# Reshaping a minibinder for the toxin CcdB

The starting design is a 94-residue helical minibinder that rests against strands and loops of the toxin CcdB from Burkholderiales. Every structure here is predicted, and every verdict on binding is computed from those structures rather than measured.

Target sequence: MPRFDIFVNPNTSARHLLYVDVQSDFVRLSTRWCIPLSRHVPPRAIVQDVQALIEFERQEYVMDTPNLLAVPASLLRQHAGRLSTSDQMIAESCIEFVLRGY

Starting binder: SEEELVAKAKALVEKYANGSFAEIEADLKKNGDDDIYEYALQDYEDAVIDQAVKLGKVSKLEAVKNLAKVLEIIEKNQDKSTAELVELAIKELQ

Residues belong to the binder unless marked as the target's. On helix 3, D43, E45 and D46 form salt bridges with a pair of target arginines, R15 and R39. Helix 4 sets K60 and L61 against target V8, and V64 against target L17, L18 and F56. From helix 1, E2 pairs with target R44.

Each candidate is compared with the working design, the best so far.

## 1. E38->N + E45->Y

How does this pair rate for binding? Harmful, the prediction says. Y45 gives up the salt bridge to target R39, and N38 only grazes target P43, where E38 rested. Either loss could matter.

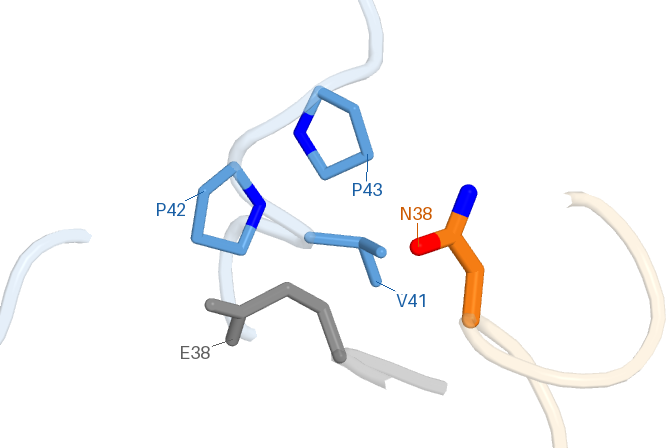
E38->N beside target V41, P42 and P43, with the old side chain gray, the new one orange and target residues blue. Here and below, any dashes link polar atoms that lie close in one sampled model; the text goes by what most predictions agree on, which may be fewer bonds.

## 2. V64->W

Say we build in V64->W: gain, loss or no real change? A large predicted loss. Valine nestles against target L17, L18 and F56, whereas the variant cannot be placed reliably. Tryptophan is probably too bulky for this hydrophobic spot.

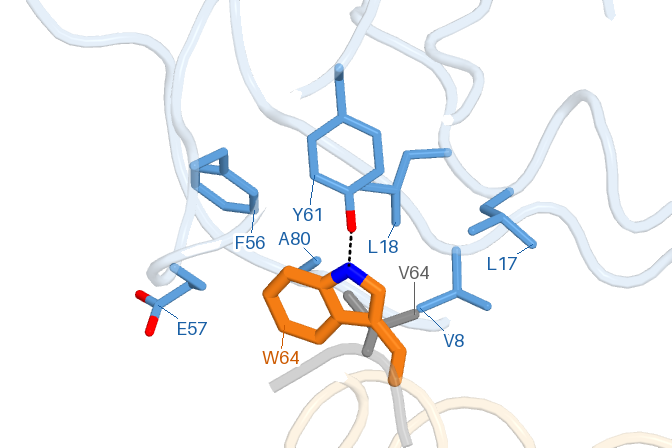
V64->W with target V8, L17, L18 and F56.

## 3. L61->R

Is L61->R likely to harm binding? No, it is predicted to be neutral, and leucine stays. Arginine keeps the contacts with target V8 and A80, presumably through its long hydrocarbon stem. A new salt bridge to target E57 brings no net benefit.

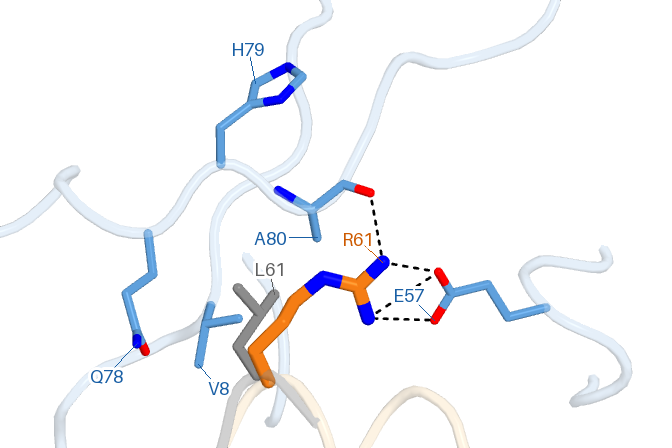
L61->R with target V8, E57 and A80.

## 4. Q42->D

Does Q42->D match, exceed or fall short of the working design? Its predicted binding falls short. Aspartate forms salt bridges with target R15 and R39 but loses glutamine's packing against both. Complementary charge apparently cannot make up for a shorter side chain.

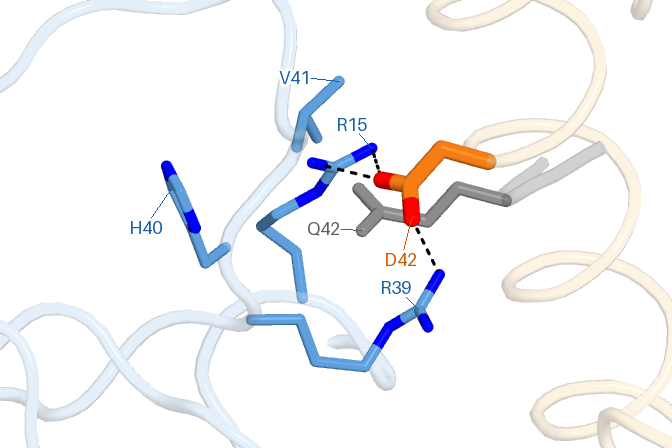
Q42->D with target R15, R39 and V41.

## 5. Q42->Y

How should we rate Q42->Y? Beneficial in the model, and it joins the working design. Tyrosine lets go of target R15, still lies against target R39 and V41, and adds hydrogen bonds to target R39 and the H40 backbone. Its broad ring may fit this surface better.

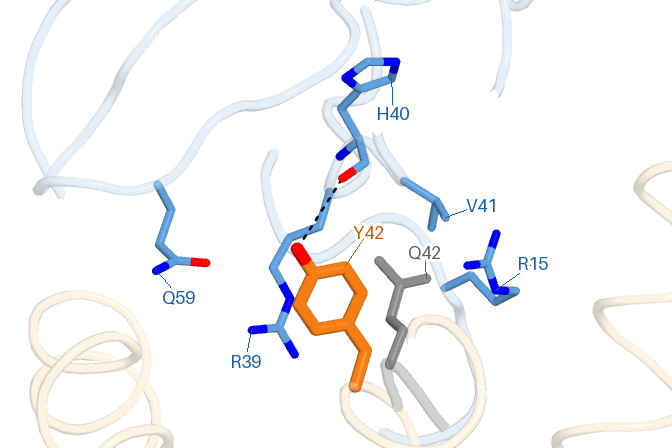
Q42->Y with target R15, R39, H40 and V41.

## 6. S59->H + K60->V

Suppose we make both mutations: does binding shift? A large loss is predicted, with no dependable pose. Beforehand, S59 skims target Q78, while K60 touches target V8 and hydrogen-bonds to the target N9 backbone. Valine's side chain cannot make that bond, though either mutation could be responsible.

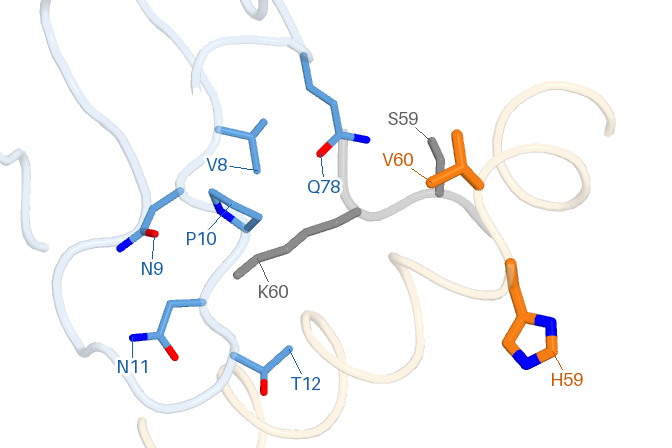
S59->H + K60->V laid onto the earlier pose, with target V8, N9 and Q78.

## 7. S1->G

Should we expect S1->G to hurt? No, computed binding is about the same, and serine stays. It only brushes target R44, so glycine has little contact to lose.

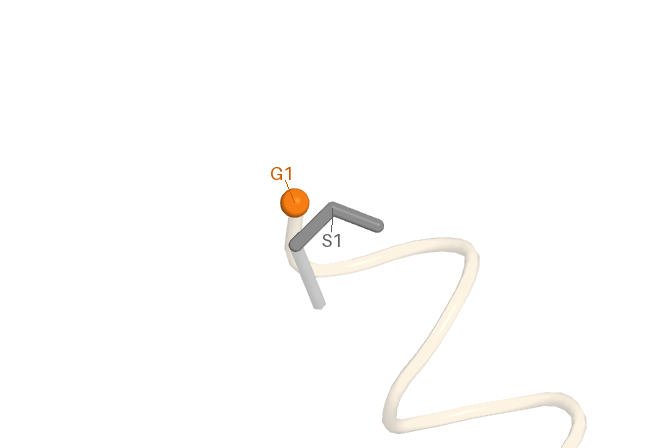
S1->G, with no target residue close enough to draw.

## 8. Y39->M + S59->Y

Where does this pair stand against the working design? Far short, by prediction. M39 loses tyrosine's close fit against target V41, while Y59, like serine, hardly reaches target Q78. The lost packing is a plausible cause, but neither mutation is tested alone.

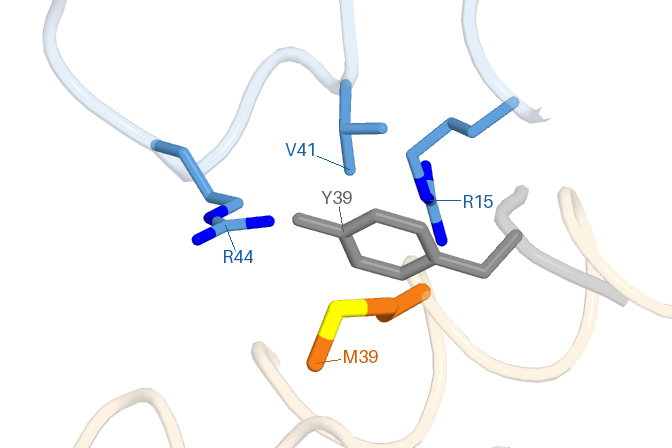
Y39->M with target R15, V41 and R44.

## 9. E2->V

What is the verdict on E2->V? Most likely harmful, according to the model. Both side chains lean on target R44, but valine cannot complement its positive charge, which may explain the drop.

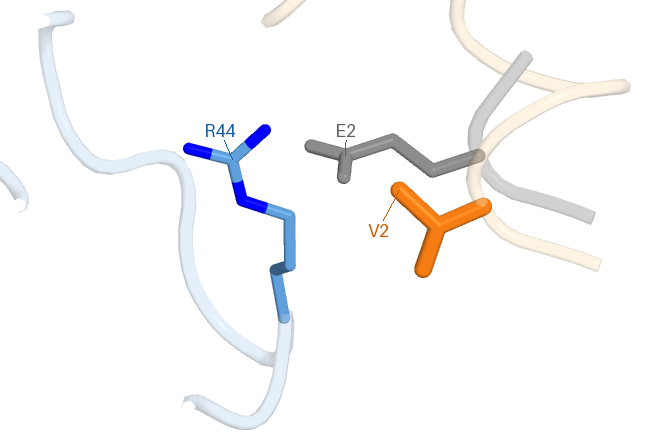
E2->V beside target R44.

## 10. L61->S

If we introduce L61->S, does binding rise, fall or hold? It is predicted to fall sharply. Leucine covers target V8, Q78 and A80, while serine scarcely meets that surface. Since arginine is tolerated, reach seems to matter in this pose.

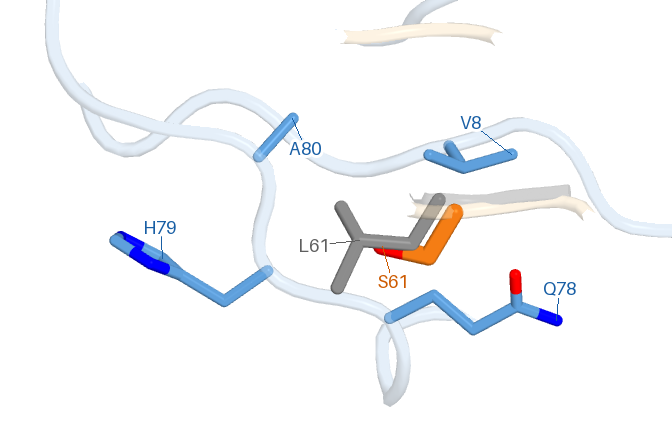
L61->S with target V8, Q78, H79 and A80.

## 11. E45->Q

Would E45->Q damage binding? No, it is modelled as neutral, and glutamate stays. The salt bridge to target R39 becomes a hydrogen bond, suggesting that an uncharged polar partner is enough.

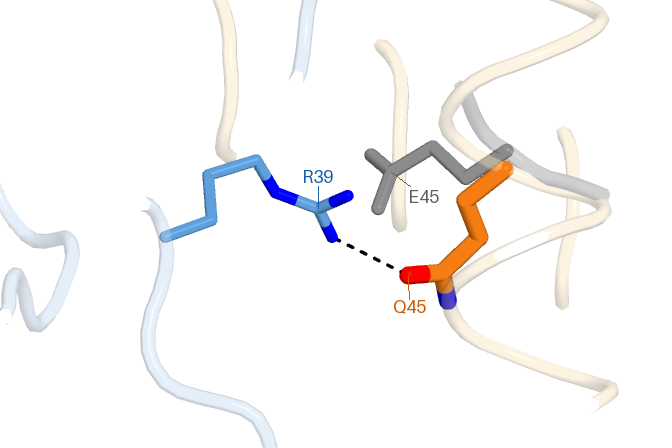
E45->Q beside target R39, with the old binder laid onto the new pose.

## 12. K60->T + K65->V

Does this variant equal, beat or trail the working design? Its predicted binding trails far behind. T60 loses lysine's packing against target V8 and its bond to the target N9 backbone, while V65 still meets target E57. That points toward position 60 without isolating it.

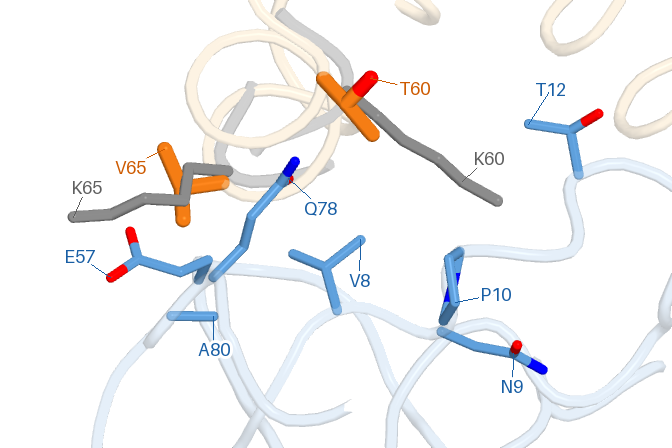
K60->T + K65->V with target V8, N9 and E57.

## 13. V6->N + Y42->Q

How do these two mutations rate? Harmful, by prediction. N6 trades packing against target R15 for a hydrogen bond to target R44. Q42 keeps most of tyrosine's contacts but loses the backbone hydrogen bond to target R39. The result fits tyrosine's earlier advantage, though N6 may contribute.

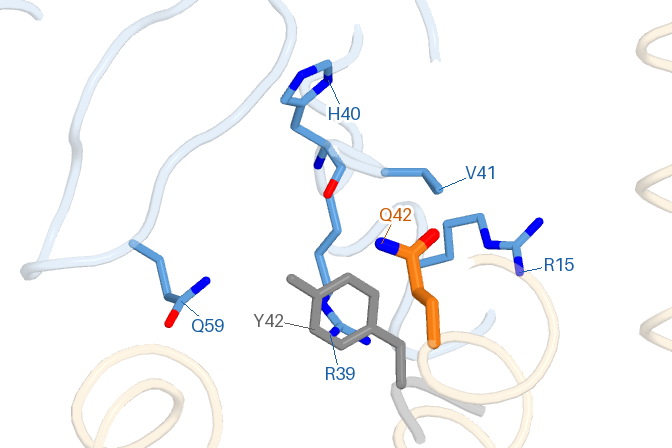
Y42->Q with target R15, R39, H40 and V41.

## 14. V64->K + L71->V

Say we engineer in this pair: gain, loss or neither? A large computed loss, with no trustworthy pose. V64 sits against target L18, whereas L71 is peripheral, so placing a charge on a hydrophobic patch is the likelier problem.

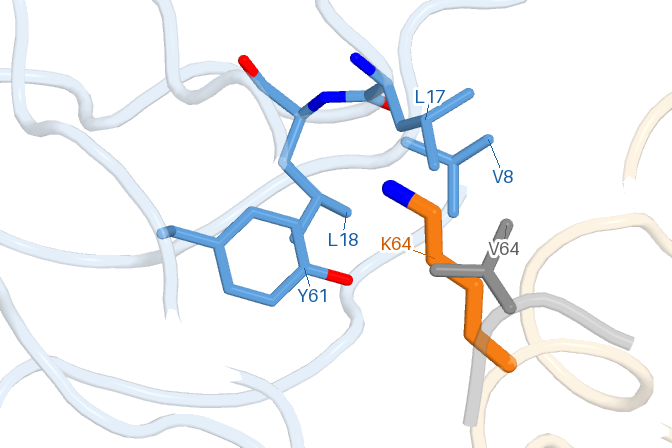
V64->K laid onto the earlier pose, with target V8, L17 and L18.

## 15. K60->D + L61->H

Is this combination likely to be harmful? No, it is predicted to be neutral, and it is not adopted. Both positions lose their hold on target V8 and its neighbours, and the binder sits differently. The tie therefore says little about what the original pose tolerates.

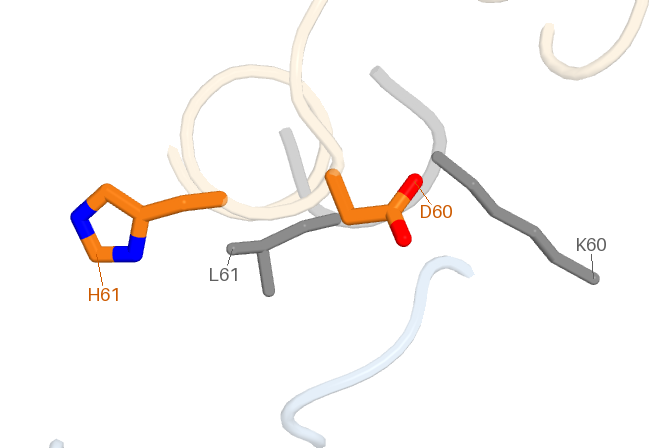
K60->D + L61->H, with the old binder laid onto the new pose and no target residue close enough to draw.

## 16. L5->F + A68->S

Does this pair retain, exceed or fall below the working design's binding? It retains it in the model, and neither mutation is kept. L5 only skims target R44, as A68 does target R58 and Q59, and their replacements engage no further.

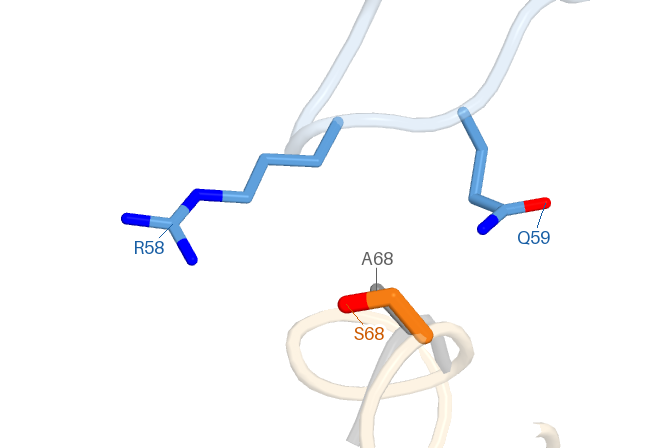
A68->S with target R58 and Q59.

## 17. D46->I + K60->W

How does this combination rate? Strongly beneficial, the prediction says, and both mutations enter the working design. I46 exchanges a salt bridge to target R39 for contact with target L17. W60 preserves lysine's contacts with target V8 and the N9 backbone while spreading onto target T12 and L17.

Both helices now meet the same target leucine, which probably shields more hydrophobic surface from water. Tryptophan suits such a site because its large ring system can also donate a hydrogen bond. The credit belongs to the pair.

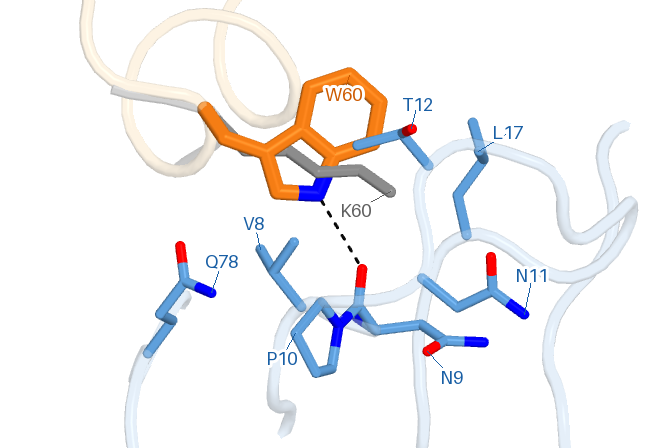
K60->W with target V8, N9, T12 and L17.

## 18. W60->K + E72->Q

Suppose we add these mutations: gain, loss or no real change? A predicted loss, so neither is kept. Lysine still reaches target V8, N9 and T12 but leaves target L17. Position 72 has no lasting contact either way, so removing tryptophan is the likelier cause.

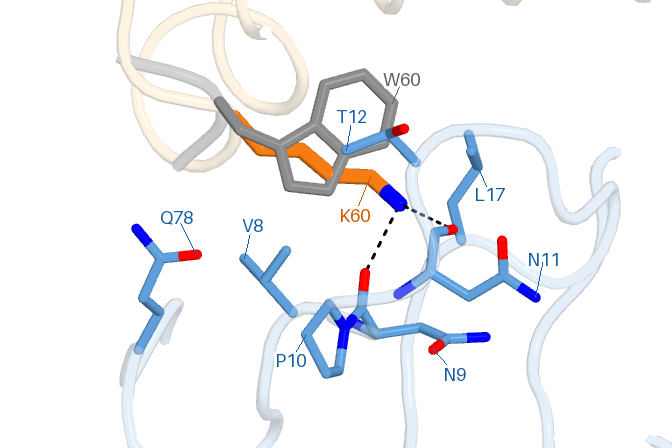
W60->K with target V8, N9, T12 and L17.

## What CcdB wants from a binder

The best design overall is candidate 17, which carries Q42->Y + D46->I + K60->W. It has a confidently modelled interface and is predicted to bind far better than the start.

Final binder: SEEELVAKAKALVEKYANGSFAEIEADLKKNGDDDIYEYALYDYEIAVIDQAVKLGKVSWLEAVKNLAKVLEIIEKNQDKSTAELVELAIKELQ

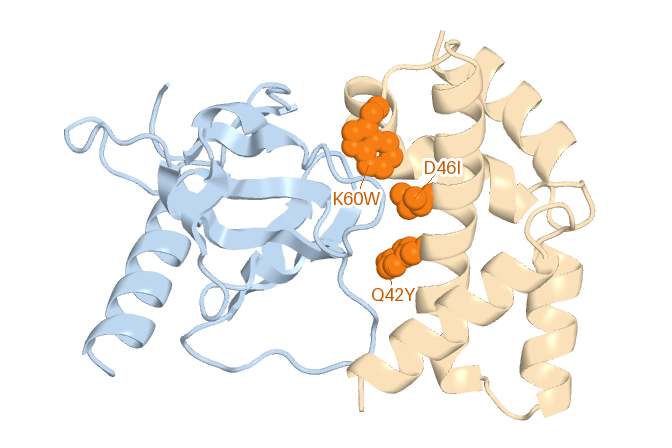
The final complex, with the target pale blue, the binder pale orange and side chains that differ from the start as orange spheres.

The predictions favor hydrophobic coverage of target V8, L17, L18 and A80. That means W60 together with I46, a side chain with the reach of leucine or arginine at 61, and a compact, nonpolar valine at 64.

Around target R39 and V41, they favor tyrosine at 42, a polar partner such as glutamate or glutamine at 45, and probably tyrosine at 39. Beside target R44, glutamate at 2 fares better than valine.

In this pose, they argue against bulk at 64, serine at 61 and aspartate at 42. Evidence from paired mutations also cautions against charge at 64 and short, branched residues at 60. The mutations at fringe positions 1, 5 and 68 make little predicted difference, and extra salt bridges alone are no assurance of a better design.